Designing a minibinder against the thioesterase PaaI

The target is PaaI, an acyl-coenzyme A thioesterase from Cytophagales that contains an HGG motif.

Target sequence: MTLSPLQERYRKRMLNVWLFRLFLLFKIPLGWASGMKVIELESDHATTTVAHRWLNQNPFRSMYFAVMAMAAELSTGAIALMAIEGVKPSIASIIVGMDGEFLKRATTRVKFTCADGDKVFGAVEKCMDSGESETVKLRTEGKTADGTIVAVFHFTWSFKQRKT

The binder is a helical miniprotein of 84 residues.

Starting design: QSLEELFFELAFDALLDLDDDDDDGDEEKAAELELVAFALFRKMMRSGKATEESFRALAEAFVSSIRSGDLDALEALFEDIDDD

Predicted starting complex, target first:
Amino acid sequence: MTLSPLQERYRKRMLNVWLFRLFLLFKIPLGWASGMKVIELESDHATTTVAHRWLNQNPFRSMYFAVMAMAAELSTGAIALMAIEGVKPSIASIIVGMDGEFLKRATTRVKFTCADGDKVFGAVEKCMDSGESETVKLRTEGKTADGTIVAVFHFTWSFKQRKT
Amino acid sequence: QSLEELFFELAFDALLDLDDDDDDGDEEKAAELELVAFALFRKMMRSGKATEESFRALAEAFVSSIRSGDLDALEALFEDIDDD
Repeated sequence: MTLSPLQERYRKRMLNVWLFRLFLLFKIPLGWASGMKVIELESDHATTTVAHRWLNQNPFRSMYFAVMAMAAELSTGAIALMAIEGVKPSIASIIVGMDGEFLKRATTRVKFTCADGDKVFGAVEKCMDSGESETVKLRTEGKTADGTIVAVFHFTWSFKQRKT
Repeated sequence: QSLEELFFELAFDALLDLDDDDDDGDEEKAAELELVAFALFRKMMRSGKATEESFRALAEAFVSSIRSGDLDALEALFEDIDDD
């Protein structure tokens, strides 16, 4: 899958830690405080990460579920926003649903990987071609460094052509 | 275009070629640099000194502070704003 020049620019911006940190501070300050970042972003997958640390823990010293949810959402949203970057007609996107399961305590850094990029780009293409709203349910899996799956989330993204 | 959007475009241009530090660096220092830059942005907005030139200077001072690992460039810019 070949990204457009505008999508590649978006990809580079998301992967640059300093640019992304400034974006978070200005637009999503809770995300900035969490230290979450994008470490992989390709047309077919994205990986985000968040450290287990004082700001990110719950009263039981496990990773706070909302911090995991933010990093998990970002792994799906990074692809979704990349896919609509610069497309014609212009497309808006929004999350319309989420679910999550917590399988193990997370007491170390967690990485969330969404490997549903083809579904995202397919949904955007259908939205551009048909003019109808399209939804796609994306799965993202949180793992610690030893490969243990600690959480699984699904985020349902809706795409709709913008009124010009 | 809003003044905030103008600053983001100038900052993005200044930061595009900056290498990422894969070892996570000193996160406390990075956060401090980011917060000082944000405080300067807000001060420029409140003081009526928010222009393309001042935002470019802010972006350059931020990049300089990242490369040096200290706040000197940002602090110098802060004092220039306060000289009124």

The site is a mostly helical stretch near the target's N-terminus. It presents hydrophobic Trp18, Leu19, Leu22, Phe23, Leu25, Phe26 and Trp32, along with basic Arg9, Lys12, Arg13, Arg21 and Lys27. All structures and binding effects here are computed, and however plausible, none has been measured. Each mutant is compared with the baseline, the best design up to that point.

Mutant 1. Q: Binder Phe12, in helix 1, rests against target Arg13 and Leu19. In terms of predicted binding, is F12E an improvement or a regression? A: Neither; it performs on par, and the baseline stays. Glu12 keeps both contacts and adds salt bridges to target Arg9 and Arg13. At this boundary between hydrophobic and basic surface, charge pairing probably makes up for the lost ring.

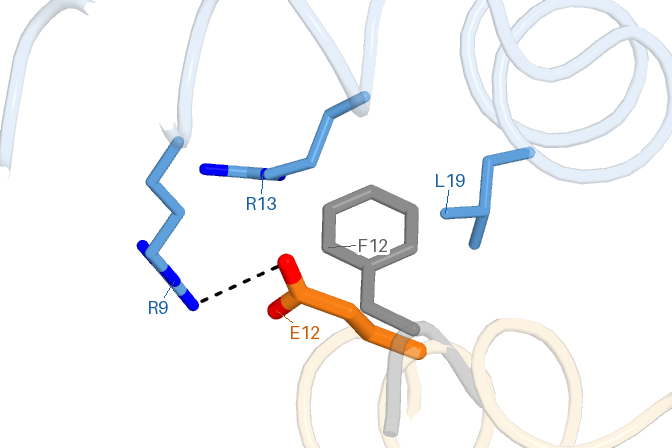
F12E beside target Arg9, Arg13 and Leu19, with the old side chain in gray, the new one in orange and target residues in blue. The close-ups each come from a single predicted structure, whose polar contacts are dashed; the text counts only contacts that most of the models share.

Mutant 2. Q: Binder Phe38, in helix 2, lies against target Leu25 and Phe26. Does F38Q leave predicted binding intact? A: No, it impairs binding severely. The mutant has no reliable modelled position on the target. A polar amide is probably a poor substitute for a ring that covers two hydrophobic side chains.

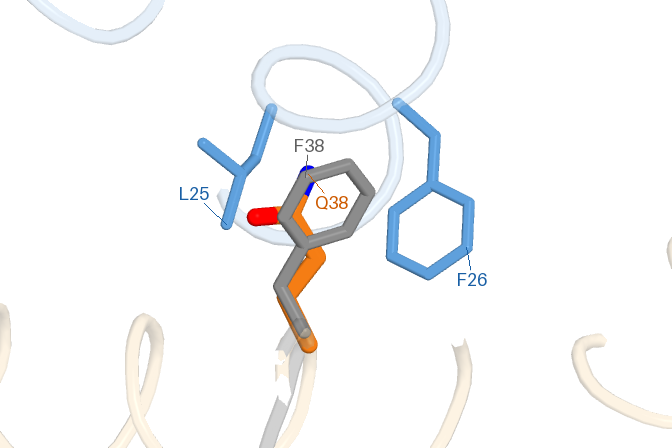
F38Q with target Leu25 and Phe26.

Mutant 3. Q: Binder Phe7, in helix 1, touches target Phe26. Is F7L predicted to bind more strongly than the baseline, or more weakly? A: Much more weakly, and how it docks becomes uncertain. Leucine is still hydrophobic, so the result suggests that the size or flat face of the ring matters here.

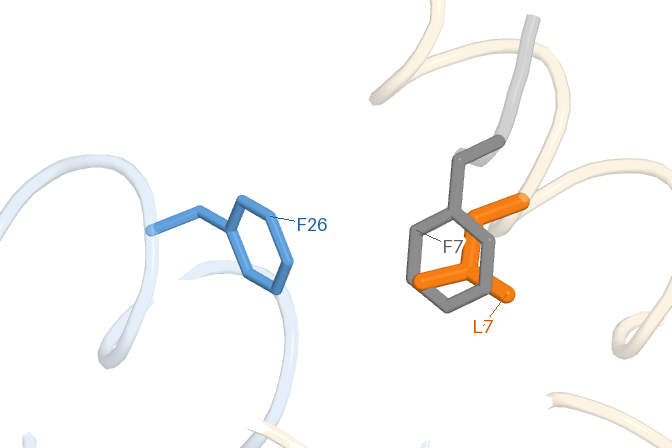
F7L with target Phe26.

Mutant 4. Q: In helix 2, binder Glu34 contacts target Trp18 and Arg21, forming a salt bridge with the arginine and a hydrogen bond to target Trp32. Binder Phe41 meets target Phe26. Is E34D/F41N a predicted improvement or a regression? A: A large regression, with no dependable model of the complex. Aspartate shortens the acid's reach and asparagine puts a polar group where a ring was, but this mutant cannot separate the two effects.

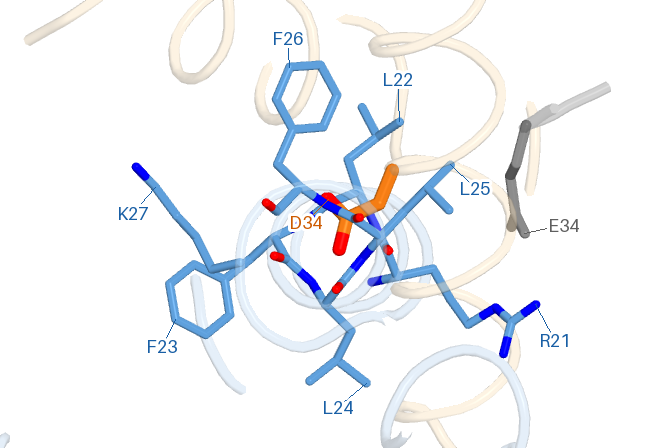
E34D, with the mutant laid onto the earlier design's pose, near target Arg21 through Lys27.

Mutant 5. Q: Binder Glu34 reaches target Trp18, Arg21 and Trp32, and its neighbour Leu35 also leans on Trp32. Does E34D/L35R preserve predicted binding? A: No, it impairs binding, and the binder's placement is unclear. Arginine brings positive charge to a hydrophobic contact on an already basic site, which may be unfavorable, though either edit could contribute.

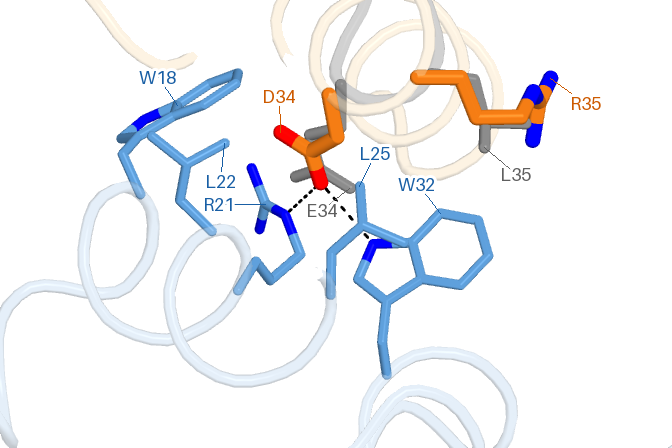
E34D/L35R with target Trp18, Arg21, Leu22, Leu25 and Trp32.

Mutant 6. Q: In helix 1, binder Glu4 touches target Phe26 and pairs with Lys27, while binder Leu15 sits against target Trp18 and Leu19. Which better describes E4D/L15E in the prediction, a stronger binder or a weaker one? A: A far weaker one, without a trustworthy binding arrangement. Burying a charge at position 15 could be costly, and a shorter acid at position 4 could fall short of the lysine. Their shares of the loss are unknown.

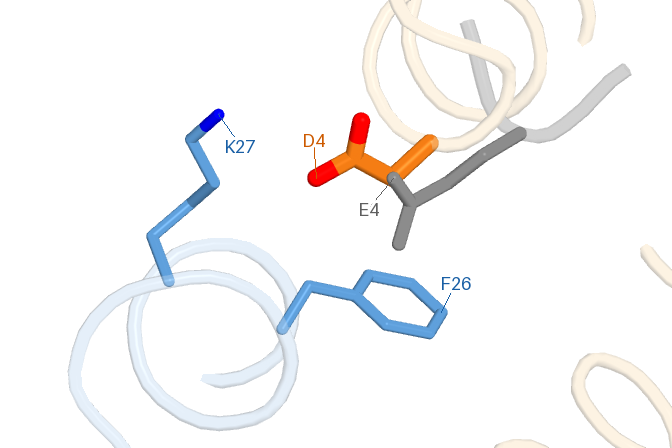
E4D with target Phe26 and Lys27.

Mutant 7. Q: Binder Ala37, in helix 2, has no consistent contact with the target. For predicted binding, is A37V an improvement or a regression? A: A large improvement, and it becomes the baseline. Val37 reaches target Leu22, and its two extra methyl groups probably fill space that alanine leaves empty. Other contacts appear too: binder Leu33 with target Trp18, binder Glu34 with target Leu22, and closer packing of binder Glu4 against target Lys27.

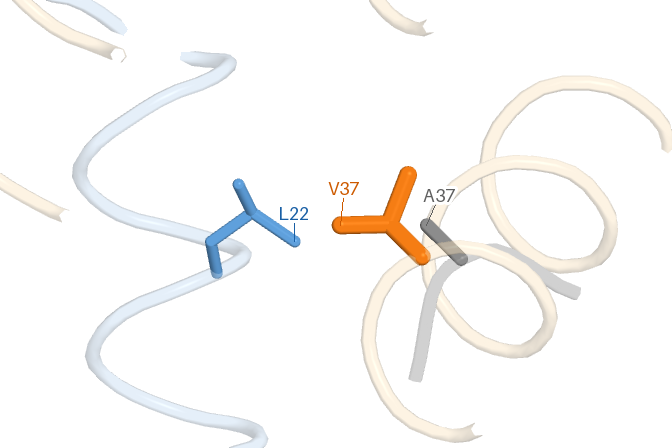
A37V with target Leu22.

Mutant 8. Q: Binder Asp20, in the loop after helix 1, makes no lasting target contact. Does D20N leave predicted binding intact? A: No, it falls below the A37V baseline. Asn20 touches target Val17 and hydrogen-bonds to the backbone of target Leu15 and Val17, while binder Asp24 gains salt bridges to target Lys37 and Arg109. However, binder Glu4, Phe8 and Leu33 lose their packing against target Lys27, Leu19 and Trp18, respectively. The new loop contacts may come at the expense of the helices' fit.

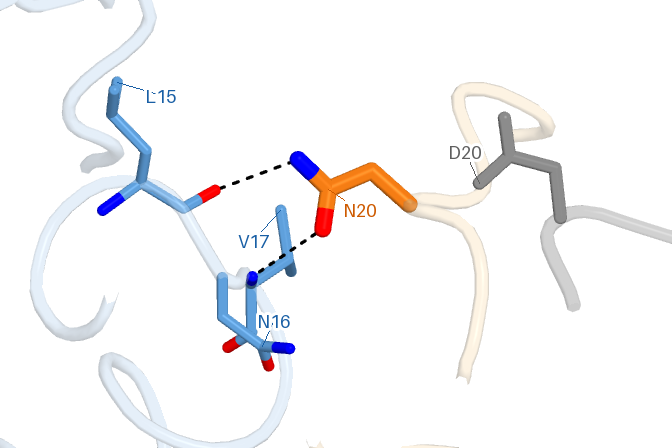
D20N, with the old binder laid onto the new pose, beside target Leu15, Asn16 and Val17.

Mutant 9. Q: Binder Glu34 now touches target Trp18, Arg21 and Leu22, with its salt bridge to Arg21 and hydrogen bond to Trp32. Is E34D alone predicted to be a stronger binder or a weaker one? A: Neither; it binds about equivalently and is not carried forward. Asp34 gives up Trp18 and Leu22 but lies against Arg21 and Trp32 and keeps both polar bonds, so the acid group seems to matter more than its length. This casts suspicion on F41N and L35R in the earlier pairs, although those mutants lack Val37.

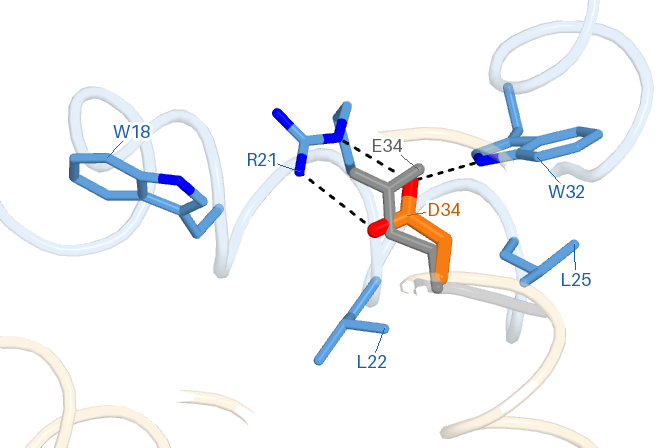
E34D with target Trp18, Arg21, Leu22, Leu25 and Trp32.

Mutant 10. Q: Binder Phe41 contacts target Phe26, and binder Ile66, in helix 3, contacts target Trp18. Is F41L/I66V an improvement or a regression in modelled binding? A: A large regression. Both smaller side chains keep their partners, but binder Phe7 loses target Phe26, binder Phe8 loses target Leu19 and binder Glu4 no longer packs against target Lys27. Helix 1 gains a few contacts near its far end. Trimming hydrophobic bulk may loosen the fit, though neither edit can be singled out.

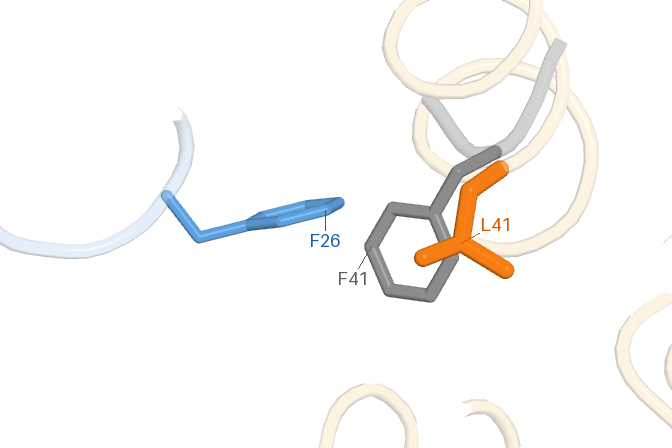
F41L with target Phe26.

Mutant 11. Q: Binder Leu15 lies against target Trp18 and Leu19, and binder Leu35 against target Leu25 and Trp32. Does predicted binding survive L15Y/L35V? A: No, it is badly impaired, and no convincing complex emerges. Tyrosine may crowd its spot, or the shorter valine may leave a gap. As with the earlier edits at these leucines, the pairing hides each one's effect.

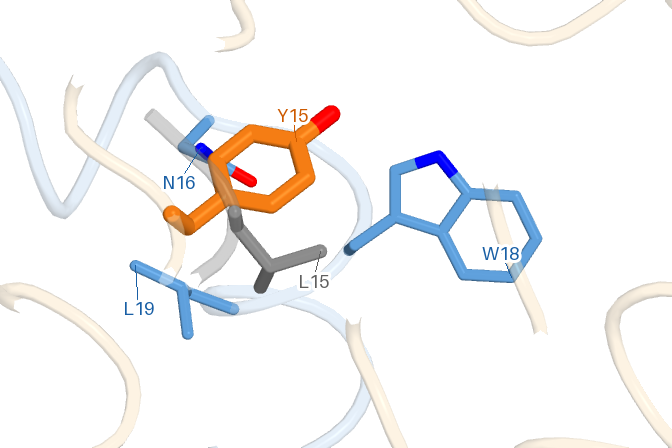
L15Y with target Asn16, Trp18 and Leu19.

Mutant 12. Q: Binder Ile66 sits against target Trp18. Is I66M expected to bind more strongly or more weakly than the baseline? A: Far more weakly. Met66 still touches Trp18, but binder Leu33 and Glu34 lose that ring, and binder Glu4 loses its packing with target Lys27. In the loop, binder Leu18 gains target Trp18 and binder Asp20 gains target Val17. Isoleucine's particular size and branched shape may support the packing around the tryptophan better than flexible methionine does.

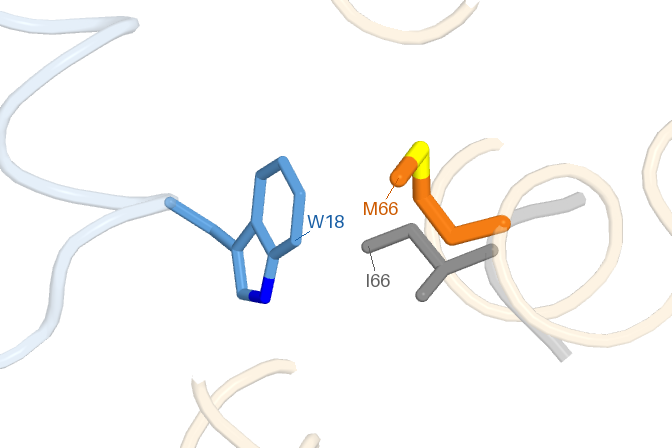
I66M with target Trp18.

Mutant 13. Q: Binder Glu9, in helix 1, forms a salt bridge with target Arg9. Is E9K a predicted improvement or a regression? A: A large regression. Lys9 finds no stable partner, and the packing of binder Glu4 against target Lys27 is lost. Reversing the charge removes the salt bridge and probably adds repulsion from target Arg9 and Arg13.

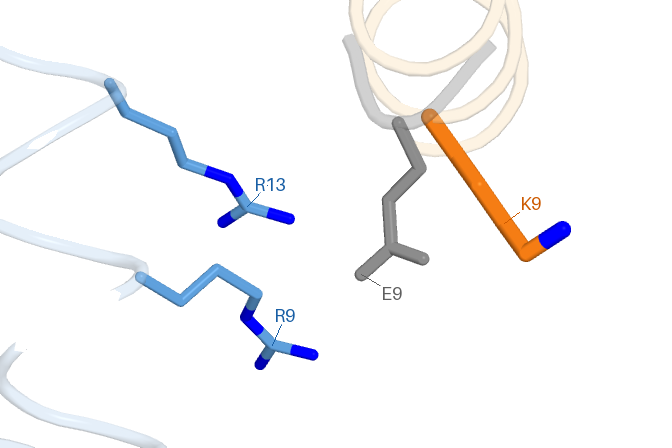
E9K with target Arg9 and Arg13.

Mutant 14. Q: In the baseline, binder Phe12 covers target Arg9, Arg13 and Leu19. Does F12V leave computed binding intact? A: No, it impairs binding. Val12 keeps Arg13 and Leu19 but misses Arg9, and binder Phe8 also loses target Leu19, among other shifts. Valine offers neither phenylalanine's broad surface nor glutamate's charge pairing, which may explain why it falls behind where F12E holds level.

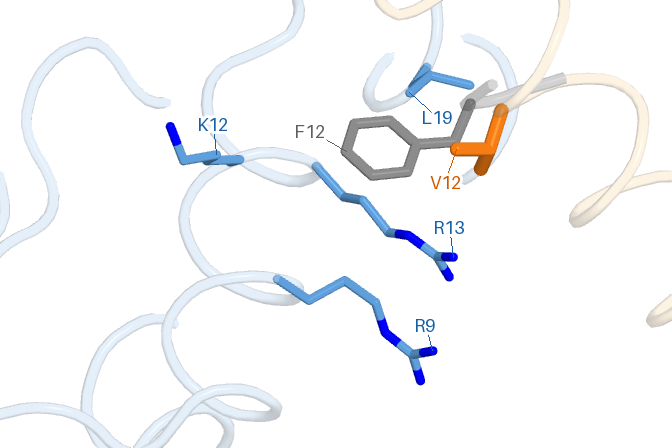
F12V with target Arg9, Lys12, Arg13 and Leu19.

Mutant 15. Q: Binder Glu9 pairs with target Arg9, while binder Gly25, in the loop, has no regular target contact. Which describes E9D/G25V in the prediction, a stronger binder or a weaker one? A: A stronger one, and both edits enter the baseline. Asp9 forms salt bridges with target Arg9 and Arg13, and Val25 settles against target Trp18, although binder Glu4 loses its packing with target Lys27. The added charge pairing, the extra cover for the tryptophan or both could account for the gain.

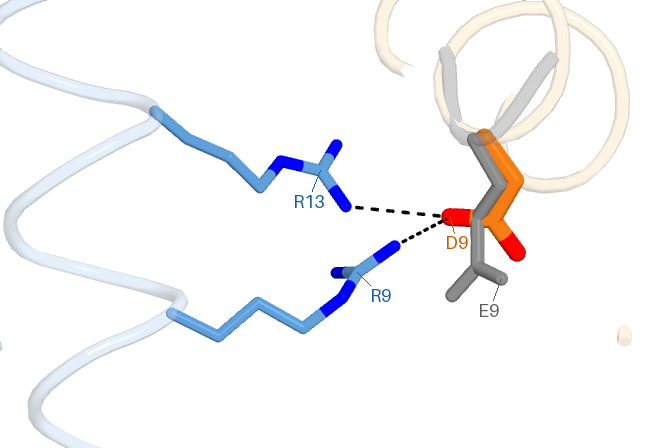
E9D with target Arg9 and Arg13.

The best design overall is E9D/G25V/A37V. It is predicted to bind far better than the start, and its interface is modelled with confidence.

Final design: QSLEELFFDLAFDALLDLDDDDDDVDEEKAAELELVVFALFRKMMRSGKATEESFRALAEAFVSSIRSGDLDALEALFEDIDDD

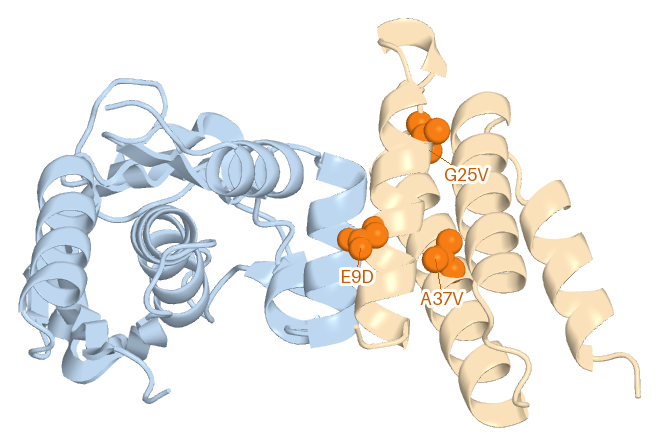
The final complex, with the target in pale blue, the binder in pale orange and the side chains that differ from the start as orange spheres.

What does this target want from a binder? The predictions favor closely fitted hydrophobic side chains along its exposed helix. Around target Phe26, they favor aromatic rings at binder positions 7 and 38, and probably 41. Binder Phe8 spans target Leu19, Leu22, Phe23 and Phe26, though it is never varied. Target Leu22 is better served by valine than alanine at binder position 37, the clearest single gain. Target Trp18 is surrounded by binder Leu15, Val25, Leu33, Phe62 and Ile66, with direct support for keeping the isoleucine, while binder Leu35 covers target Leu25 and Trp32.

At the basic edges, the predictions favor acids: at binder position 9 facing target Arg9 and Arg13, and either glutamate or aspartate at position 34 facing target Arg21 and Trp32. Binder Glu4 retains its salt bridge to target Lys27, and binder position 12 accepts phenylalanine or, in the starting design, glutamate. The predictions argue against polar or smaller replacements for the rings around target Phe26, lysine at binder position 9, valine at 12, methionine at 66, and loop contacts gained at the cost of helix packing.